# Side-chain replacements in a nanobody against a nucleotidyl transferase domain protein

The target was a polymerase nucleotidyl transferase domain-containing protein from Bacillota.

Target sequence: MSKQIFTIENITALVKPLAQKYHVKEVYLFGSYVRGEADENSDLDFLVFGGEGFKITHIFAFGEELREILQKCVDVFEINEINQDSEFYKTIMREKVLVV

Starting nanobody sequence: DVQLVESGGGLVQPGGSLRLSCAASGFTGIDLVEGWFRQAPGKEREFIGAIDTSDGDAYYADSEQGRFTISRDNSKNTLYLQMNSLRPEDTAVYYCAKRVGWYSGGKYVYYRDYWGQGTLVTVSS

The two are predicted to dock like this:
Amino acid sequence: MSKQIFTIENITALVKPLAQKYHVKEVYLFGSYVRGEADENSDLDFLVFGGEGFKITHIFAFGEELREILQKCVDVFEINEINQDSEFYKTIMREKVLVV
Amino acid sequence: DVQLVESGGGLVQPGGSLRLSCAASGFTGIDLVEGWFRQAPGKEREFIGAIDTSDGDAYYADSEQGRFTISRDNSKNTLYLQMNSLRPEDTAVYYCAKRVGWYSGGKYVYYRDYWGQGTLVTVSS
Repeated sequence: MSKQIFTIENITALVKPLAQKYHVKEVYLFGSYVRGEADENSDLDFLVFGGEGFKITHIFAFGEELREILQKCVDVFEINEINQDSEFYKTIMREKVLVV
Repeated sequence: DVQLVESGGGLVQPGGSLRLSCAASGFTGIDLVEGWFRQAPGKEREFIGAIDTSDGDAYYADSEQGRFTISRDNSKNTLYLQMNSLRPEDTAVYYCAKRVGWYSGGKYVYYRDYWGQGTLVTVSS
């Protein structure tokens, strides 16, 4: 796993082609990277909004390609499957940053 | 204990067929998607395909060219990978993976991915 601490700009450039490949409309970053708290061991947390043509089976493919390109542990969540009343959802919506 | 156990690997001749199994036990959340990956010696891990457990819809990596089929037996909680027309370049350790969700209020509040330990497939004369 890489010890690099990515900038938002680096992440955007790397993720954009993958989002197109998997029909992902929007990709957001949240968590330690957007809070400025990331260290060399931090995971990358992504929230995706799938477009027409996006399927849950794409989540594994997309996540694996993200891990390969970034050489980091990644967590990928699909926005329509998160409970909108949960504290998790509220935290993500408050801090998320669009990268694609 | 939560376990994913692959089986069915072994030595097979080029052009042959092999069916891999992935038995799941001990899971308490809702099974969302299951998938197969492989890692050849000295190579990075590669996505093969995945199946949506709610409707059986499957998605395959473009590189597989129709030789592999993913299926599932819900009564046995077992995922399968049928591999046909095997080639030496299919030699790899094959892994299954499962994404499990936990619900509160009728929606997911947490996802977690689990991986098996792998089963070796060798395609050689």

All structures and binding outcomes here were predicted by computation, and none was measured.

## Arginine 99 to tyrosine

Replacing the binder's CDR3 arginine 99 (numbered sequentially along the chain) with tyrosine improved the modelled interface. Arg99 had rested against target Phe60 and hydrogen-bonded to the backbone of target Val76. Tyr99 kept the Phe60 contact and bonded to target Arg67, while binder Arg45 gained a salt bridge to target Glu68. A ring with a polar tip plausibly suited this mixed surface. This variant became the template, the best design so far and the basis for further replacements.

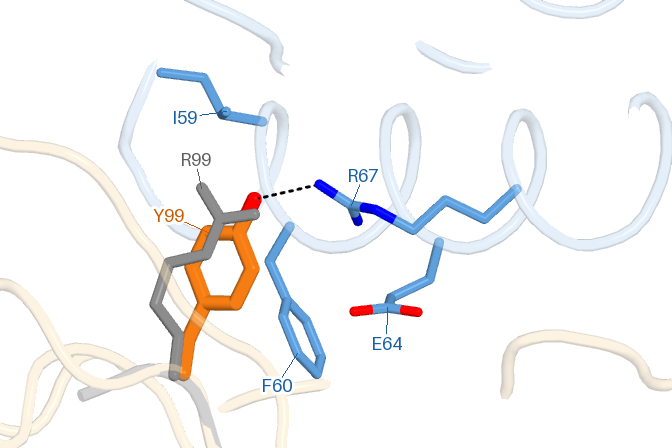
Arginine 99 to tyrosine, with the old side chain overlaid in gray, the new one in orange, and target Ile59, Phe60, Glu64 and Arg67 in blue. The close-ups each come from a single predicted structure, whose polar contacts are dashed; a bond that most other predictions lack is treated as absent in the text.

## Valine 33 to asparagine

Changing valine 33 to asparagine in CDR1 made the nanobody much less likely to bind, by the model. Val33 had nestled against target Ile56, Thr57 and Phe60, whereas the variant could not be placed reliably. A polar amide probably gave up water at too high a cost on this largely nonpolar patch.

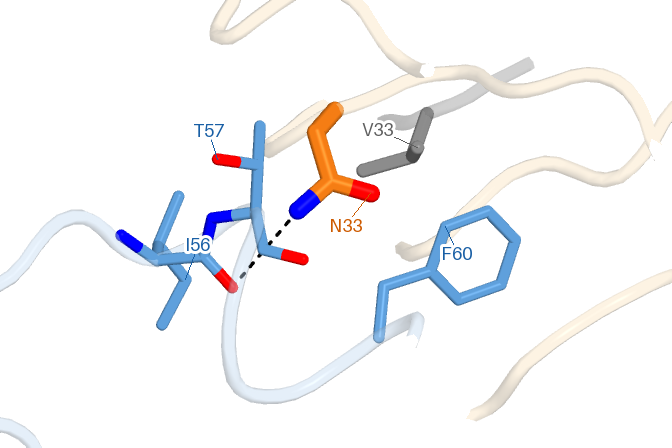
Valine 33 to asparagine, beside target Ile56, Thr57 and Phe60.

## Glycine 106 to leucine

With glycine 106 changed to leucine in CDR3, the modelled interface deteriorated sharply. Leucine packed against target Asn83, which glycine had only grazed. However, binder Ala97 lost target Phe60, and binder Tyr99 lost its hydrogen bond to target Arg67. The added bulk or reduced backbone freedom may have disturbed the loop.

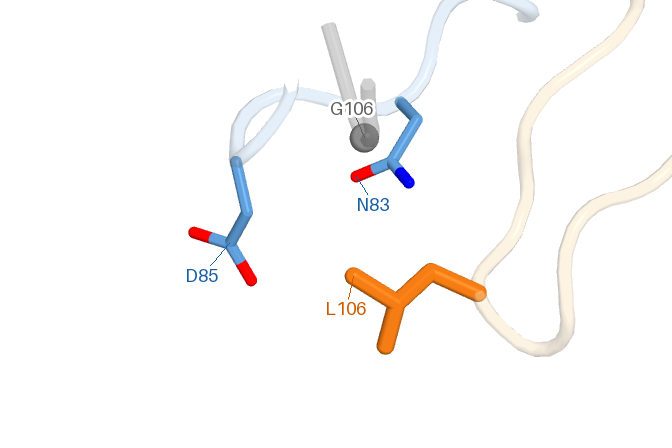
Glycine 106 to leucine, overlaid near target Asn83 and Asp85.

## Aspartate 113 to glutamate

The CDR3 replacement of aspartate 113 with glutamate left the design less likely to bind, by the model. Asp113 had lain against the like-charged target Glu64. The longer glutamate reached a salt bridge with target Arg67 but remained near Glu64, and binder Tyr108 lost target Phe77 and Phe88. The new ion pair apparently did not repay the lost aromatic packing.

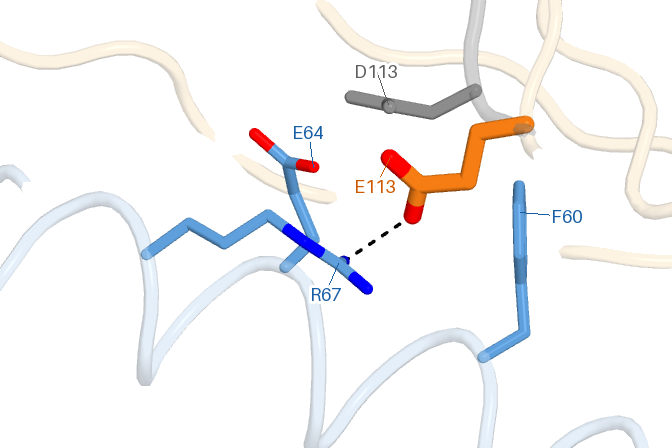
Aspartate 113 to glutamate, with target Phe60, Glu64 and Arg67.

## Tyrosine 59 to histidine

Changing tyrosine 59 to histidine in CDR2 caused a large deterioration in the modelled interface. Tyrosine had lain across target Tyr22, Thr57 and His58, and no dependable complex emerged with histidine. The smaller, more polar ring may have covered that surface poorly.

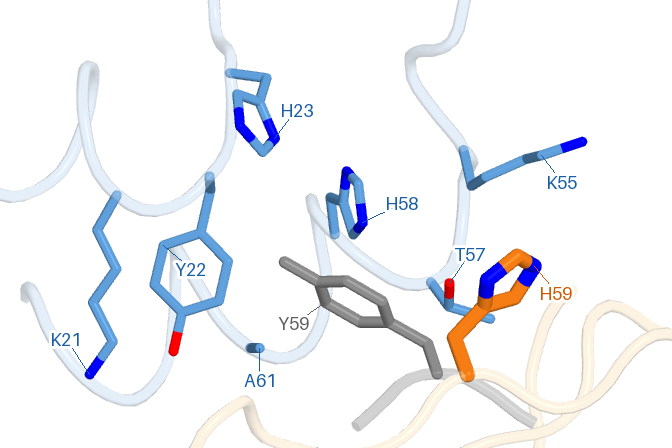
Tyrosine 59 to histidine, near target Tyr22, Thr57 and His58.

## Alanine 50 to histidine

By the model, a variant with alanine 50 changed to histidine in CDR2 was far less likely to bind. Alanine had fitted against target Thr57 and Phe60, while histidine left the binding geometry uncertain. A space suited to a methyl group probably could not hold a ring.

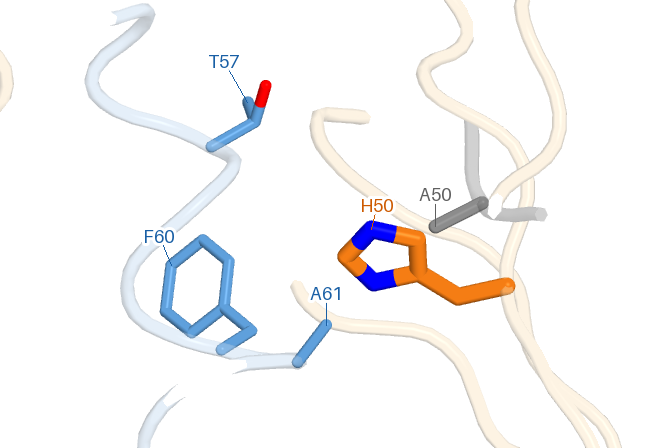
Alanine 50 to histidine, beside target Thr57, Phe60 and Ala61.

## Tyrosine 111 to phenylalanine

When CDR3 tyrosine 111 became phenylalanine, the modelled interface deteriorated greatly. Tyr111 had touched target Ile56 and hydrogen-bonded to target Glu81, but phenylalanine, lacking the hydroxyl, only brushed target Phe77. Binder Asp52 also lost its salt bridge to target Lys55. In this template, the hydroxyl seemed to hold the ring in place.

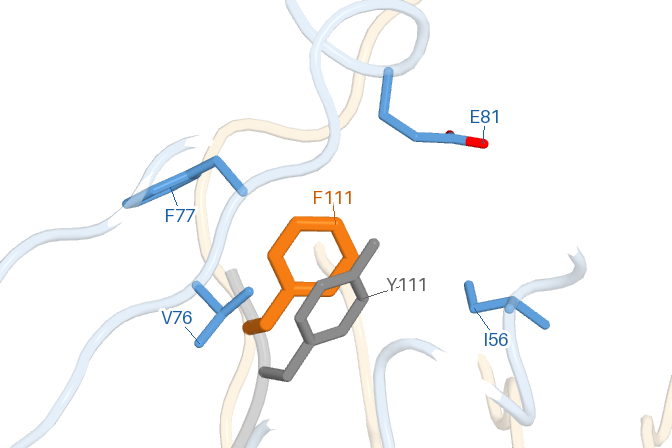
Tyrosine 111 to phenylalanine, with target Ile56, Phe77 and Glu81.

## Tyrosine 99 to valine

Replacing CDR3 tyrosine 99 with valine made binding much less likely, by the model. Tyrosine had engaged target Phe60 and Arg67, and the variant found no convincing placement. Short, branched valine presumably lacked the reach and hydrogen bonding that both tyrosine and arginine had offered.

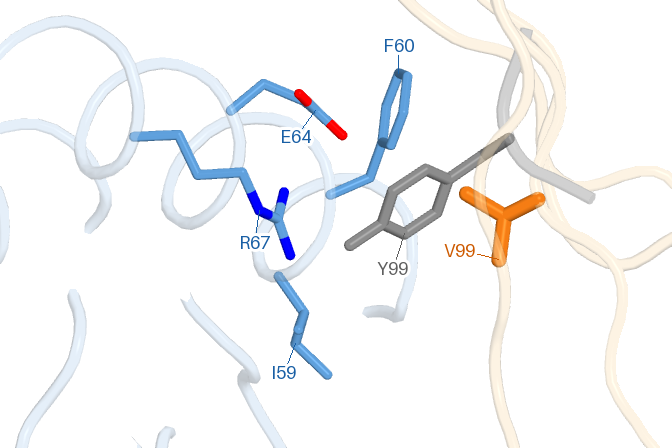
Tyrosine 99 to valine, near target Ile59, Phe60, Glu64 and Arg67.

## Tyrosine 111 to asparagine

Changing tyrosine 111 to asparagine in CDR3 made the modelled interface deteriorate severely. No reliable arrangement was predicted. Although asparagine can form hydrogen bonds, it was probably too short and polar to reproduce tyrosine's link to target Glu81 together with its packing against target Ile56.

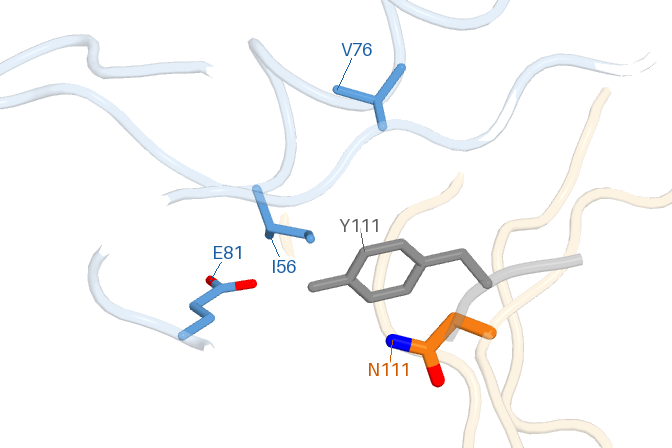
Tyrosine 111 to asparagine, laid onto the template's pose beside target Ile56, Val76 and Glu81.

## Glycine 106 to serine, valine 109 to isoleucine and aspartate 113 to asparagine

This variant combined glycine 106 to serine, valine 109 to isoleucine and aspartate 113 to asparagine, all in CDR3, and was far less likely to bind, by the model. Serine lost glycine's faint contact with target Asn83, and isoleucine, like valine, only skimmed the target. Asparagine stayed against target Glu64 without the charge repulsion. These modest changes did not explain so large a decline, and no single replacement could be blamed.

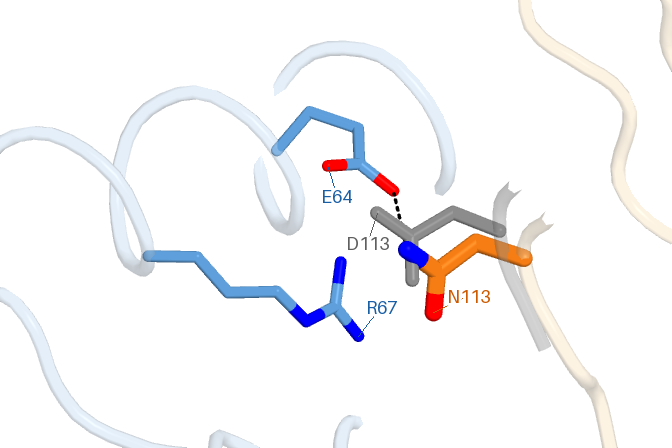
Aspartate 113 to asparagine, with target Glu64 and Arg67.

## Tyrosine 108 to tryptophan

After CDR3 tyrosine 108 was changed to tryptophan, the modelled interface deteriorated. Tyrosine had packed against target Phe77 and Phe88, whereas tryptophan lay against target Glu81. Binder Tyr111 also lost target Ile56. The larger ring perhaps did not fit the aromatic patch.

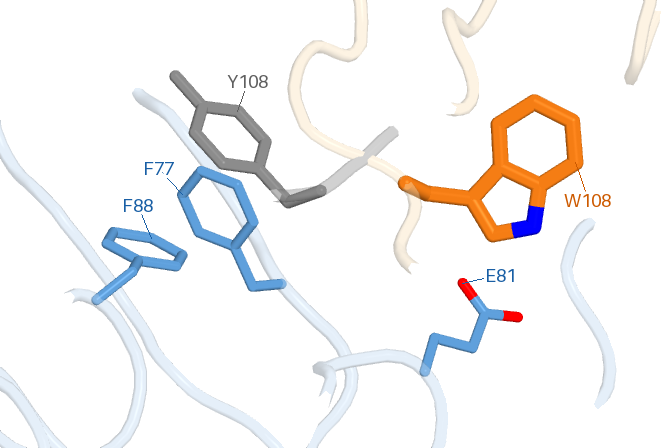
Tyrosine 108 to tryptophan, near target Phe77, Glu81 and Phe88.

## Glycine 35 to isoleucine

With glycine 35 changed to isoleucine in CDR1, the model rated the nanobody much less likely to bind. Glycine had made only glancing contact with target Phe60, yet the variant had no trustworthy docked position. The absence of a side chain may have been what left room for the target's ring.

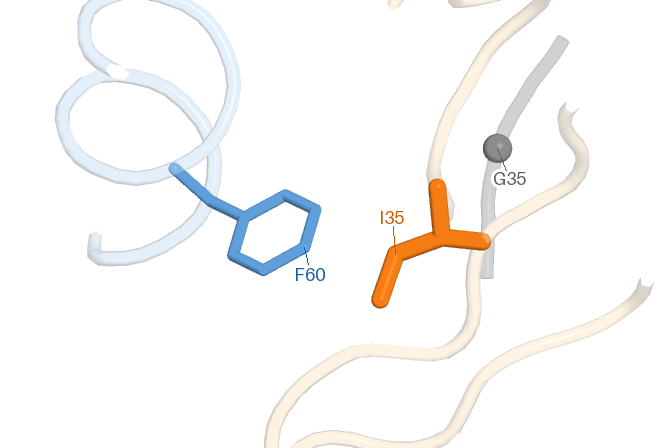
Glycine 35 to isoleucine, beside target Phe60.

## Isoleucine 51 to tyrosine, tyrosine 59 to isoleucine and tyrosine 99 to aspartate

Isoleucine 51 to tyrosine and tyrosine 59 to isoleucine in CDR2 came together with tyrosine 99 to aspartate in CDR3, and the modelled interface deteriorated steeply. The complex could not be predicted with confidence. Ile51 had scarcely reached target Thr57, but both original tyrosines had packed against the target. Losing their rings was a plausible cause, although the effects could not be separated. The template still carried only arginine 99 to tyrosine.

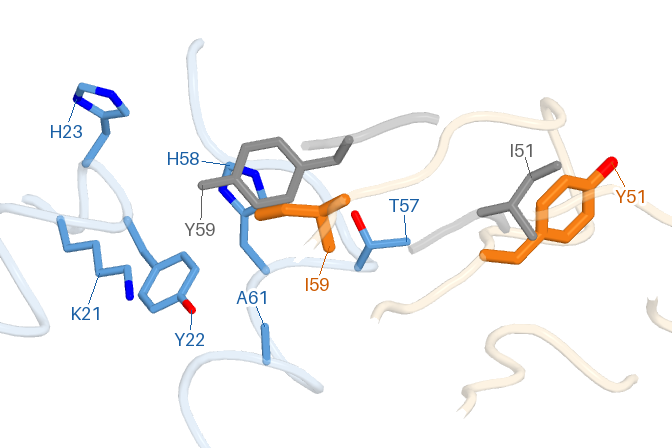
Tyrosine 59 to isoleucine and isoleucine 51 to tyrosine, near target Tyr22, Thr57 and His58.

## Tyrosine 59 to phenylalanine, tyrosine 111 to proline and aspartate 113 to glutamine

Tyrosine 59 to phenylalanine in CDR2 came together with tyrosine 111 to proline and aspartate 113 to glutamine in CDR3, and the modelled interface improved. Phe59 kept the contacts with target Tyr22, Thr57 and His58, suggesting that the hydroxyl was dispensable. Pro111 packed against target Phe77 and Glu81, replacing tyrosine's Ile56 contact and Glu81 hydrogen bond. Gln113 met target Phe60 and removed a negative charge from beside target Glu64.

The binder also shifted on the target. Its Leu32 reached target Glu81 and its Glu44 paired with target Arg67, although its Arg45 lost the salt bridge to target Glu68 and approached the like-charged Arg67. The gain belonged to the combination, and all three replacements entered the template.

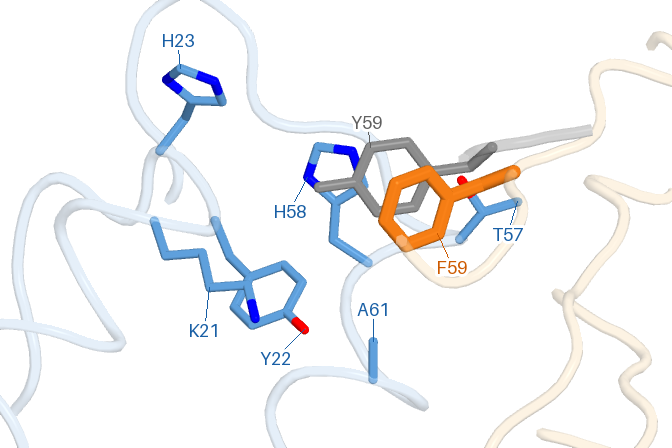
Tyrosine 59 to phenylalanine, with target Tyr22, Thr57 and His58.

## Proline 111 to tyrosine

Changing CDR3 proline 111 back to tyrosine made the design far less likely to bind, by the model. Tyrosine retained target Phe77 but not Glu81. Salt bridges from binder Glu44 to target Arg67 and from binder Asp62 to target Lys21 also disappeared. This reversal isolated proline's importance in the new template, where its rigid ring may have supported the shifted pose.

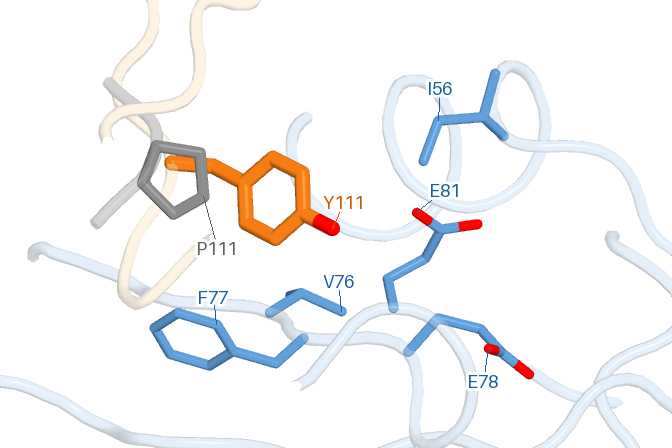
Proline 111 to tyrosine, overlaid near target Ile56, Phe77 and Glu81.

## Tyrosine 99 to phenylalanine

When CDR3 tyrosine 99 became phenylalanine, the modelled interface deteriorated drastically. In the shifted template, Tyr99 had packed against target Ile59 and Phe60 and hydrogen-bonded to the backbone of target Val76 and Glu78. Removing only the hydroxyl left no credible pose, which suggested that those bonds anchored the binder.

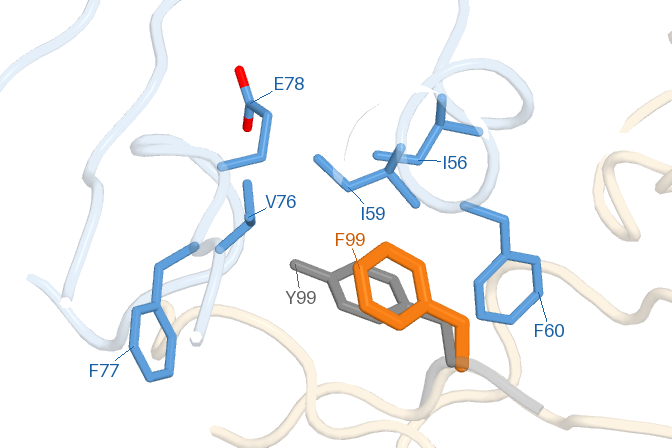
Tyrosine 99 to phenylalanine, laid onto the template's pose with target Ile59, Phe60, Val76 and Glu78.

## Leucine 32 to valine

Replacing CDR1 leucine 32 with valine made the nanobody more likely to bind, by the model. Valine kept leucine's contact with target Glu81 and added target Ile56. Binder Tyr99 and Trp102 also gained packing against Glu81, and Trp102's hydrogen bond moved from the backbone of target Glu81 to that of Ile82. The shorter side chain may have let the loops settle closer. Val32 was carried forward in the template.

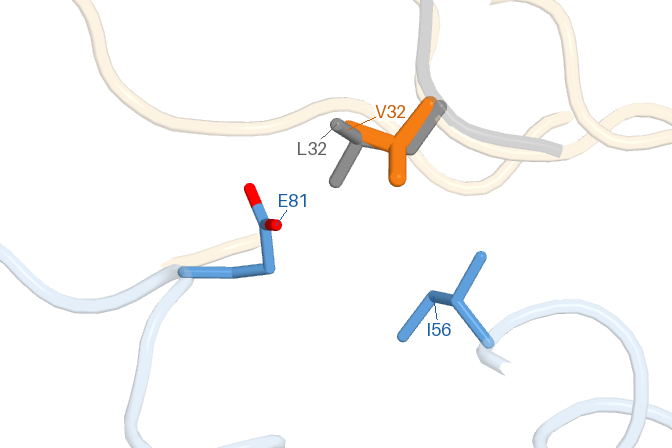
Leucine 32 to valine, beside target Ile56 and Glu81.

## Tryptophan 102 to proline

Changing tryptophan 102 to proline in CDR3 brought a large deterioration in the modelled interface. Tryptophan had covered target Glu81, Ile82 and Asn83 and bonded to the Ile82 backbone. Proline touched only Glu81, with which binder Tyr99 lost contact. Its small surface and lack of a hydrogen-bond donor probably accounted for the decline.

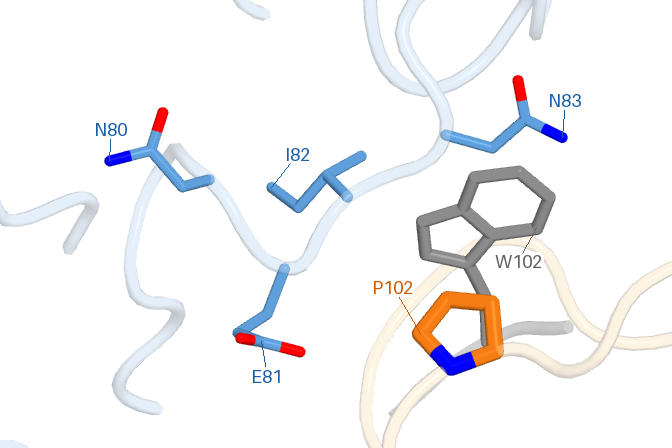
Tryptophan 102 to proline, with target Asn80, Glu81, Ile82 and Asn83.

## Tyrosine 110 to alanine

With CDR3 tyrosine 110 changed to alanine, the design was about as likely to bind as the template, by the model. Both residues contacted target Phe77 and Phe88, so the useful packing may have come from atoms near the backbone. The template kept Tyr110.

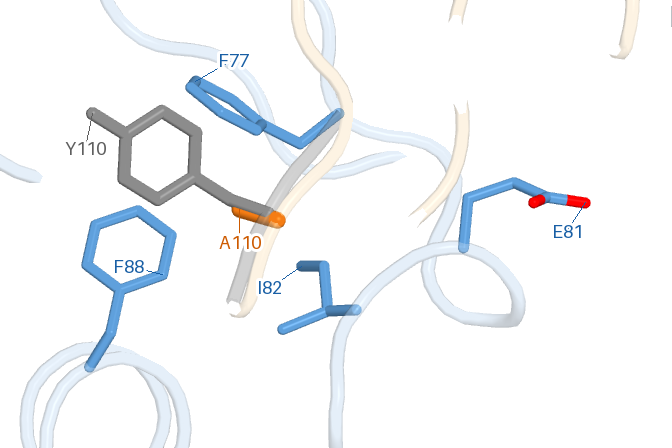
Tyrosine 110 to alanine, near target Phe77, Glu81, Ile82 and Phe88.

## The resulting design

The best design overall carried leucine 32 to valine, tyrosine 59 to phenylalanine, arginine 99 to tyrosine, tyrosine 111 to proline and aspartate 113 to glutamine. By the model, it was far more likely to bind than the starting nanobody, and its interface was predicted with confidence.

Final sequence: DVQLVESGGGLVQPGGSLRLSCAASGFTGIDVVEGWFRQAPGKEREFIGAIDTSDGDAFYADSEQGRFTISRDNSKNTLYLQMNSLRPEDTAVYYCAKYVGWYSGGKYVYPRQYWGQGTLVTVSS

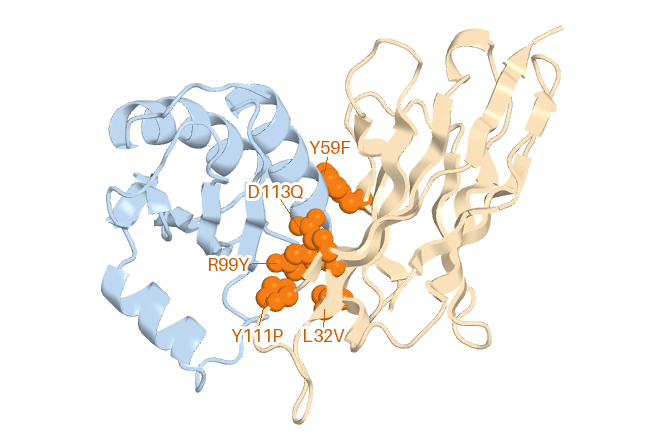
The whole final complex, with the target in pale blue, the binder in pale orange and side chains that differ from the start as orange spheres.

## What the predictions favored for this target

Around target Ile56, Thr57 and Phe60, the predictions favored compact, nonpolar binder residues: Val32, Val33, Gly35 and Ala50. Framework Phe37 and Phe47 of the binder added packing against Phe60. Binder position 59 suited a six-membered aromatic ring against target Tyr22 and His58, and position 99 did best with tyrosine, which combined packing with hydrogen bonds to the target backbone.

Along the target stretch from Phe77 to Phe88, the favored binder offered broad Trp102 and, in the final pose, Pro111, while the ring of its Tyr110 appeared optional. Binder Glu44, Arg45, Asp57 and Asp62 formed salt bridges with target Arg67, Glu64, Lys55 and Lys21, respectively, though none was varied. Neutral Gln113 in the binder avoided repulsion from target Glu64, but its benefit was never isolated.

In the binder, the predictions argued against bulk at 35, 50 or 106, a larger ring at 108, a polar amide at 33, histidine at 59, glutamate at 113, proline at 102, and a side chain unable to hydrogen-bond at 99.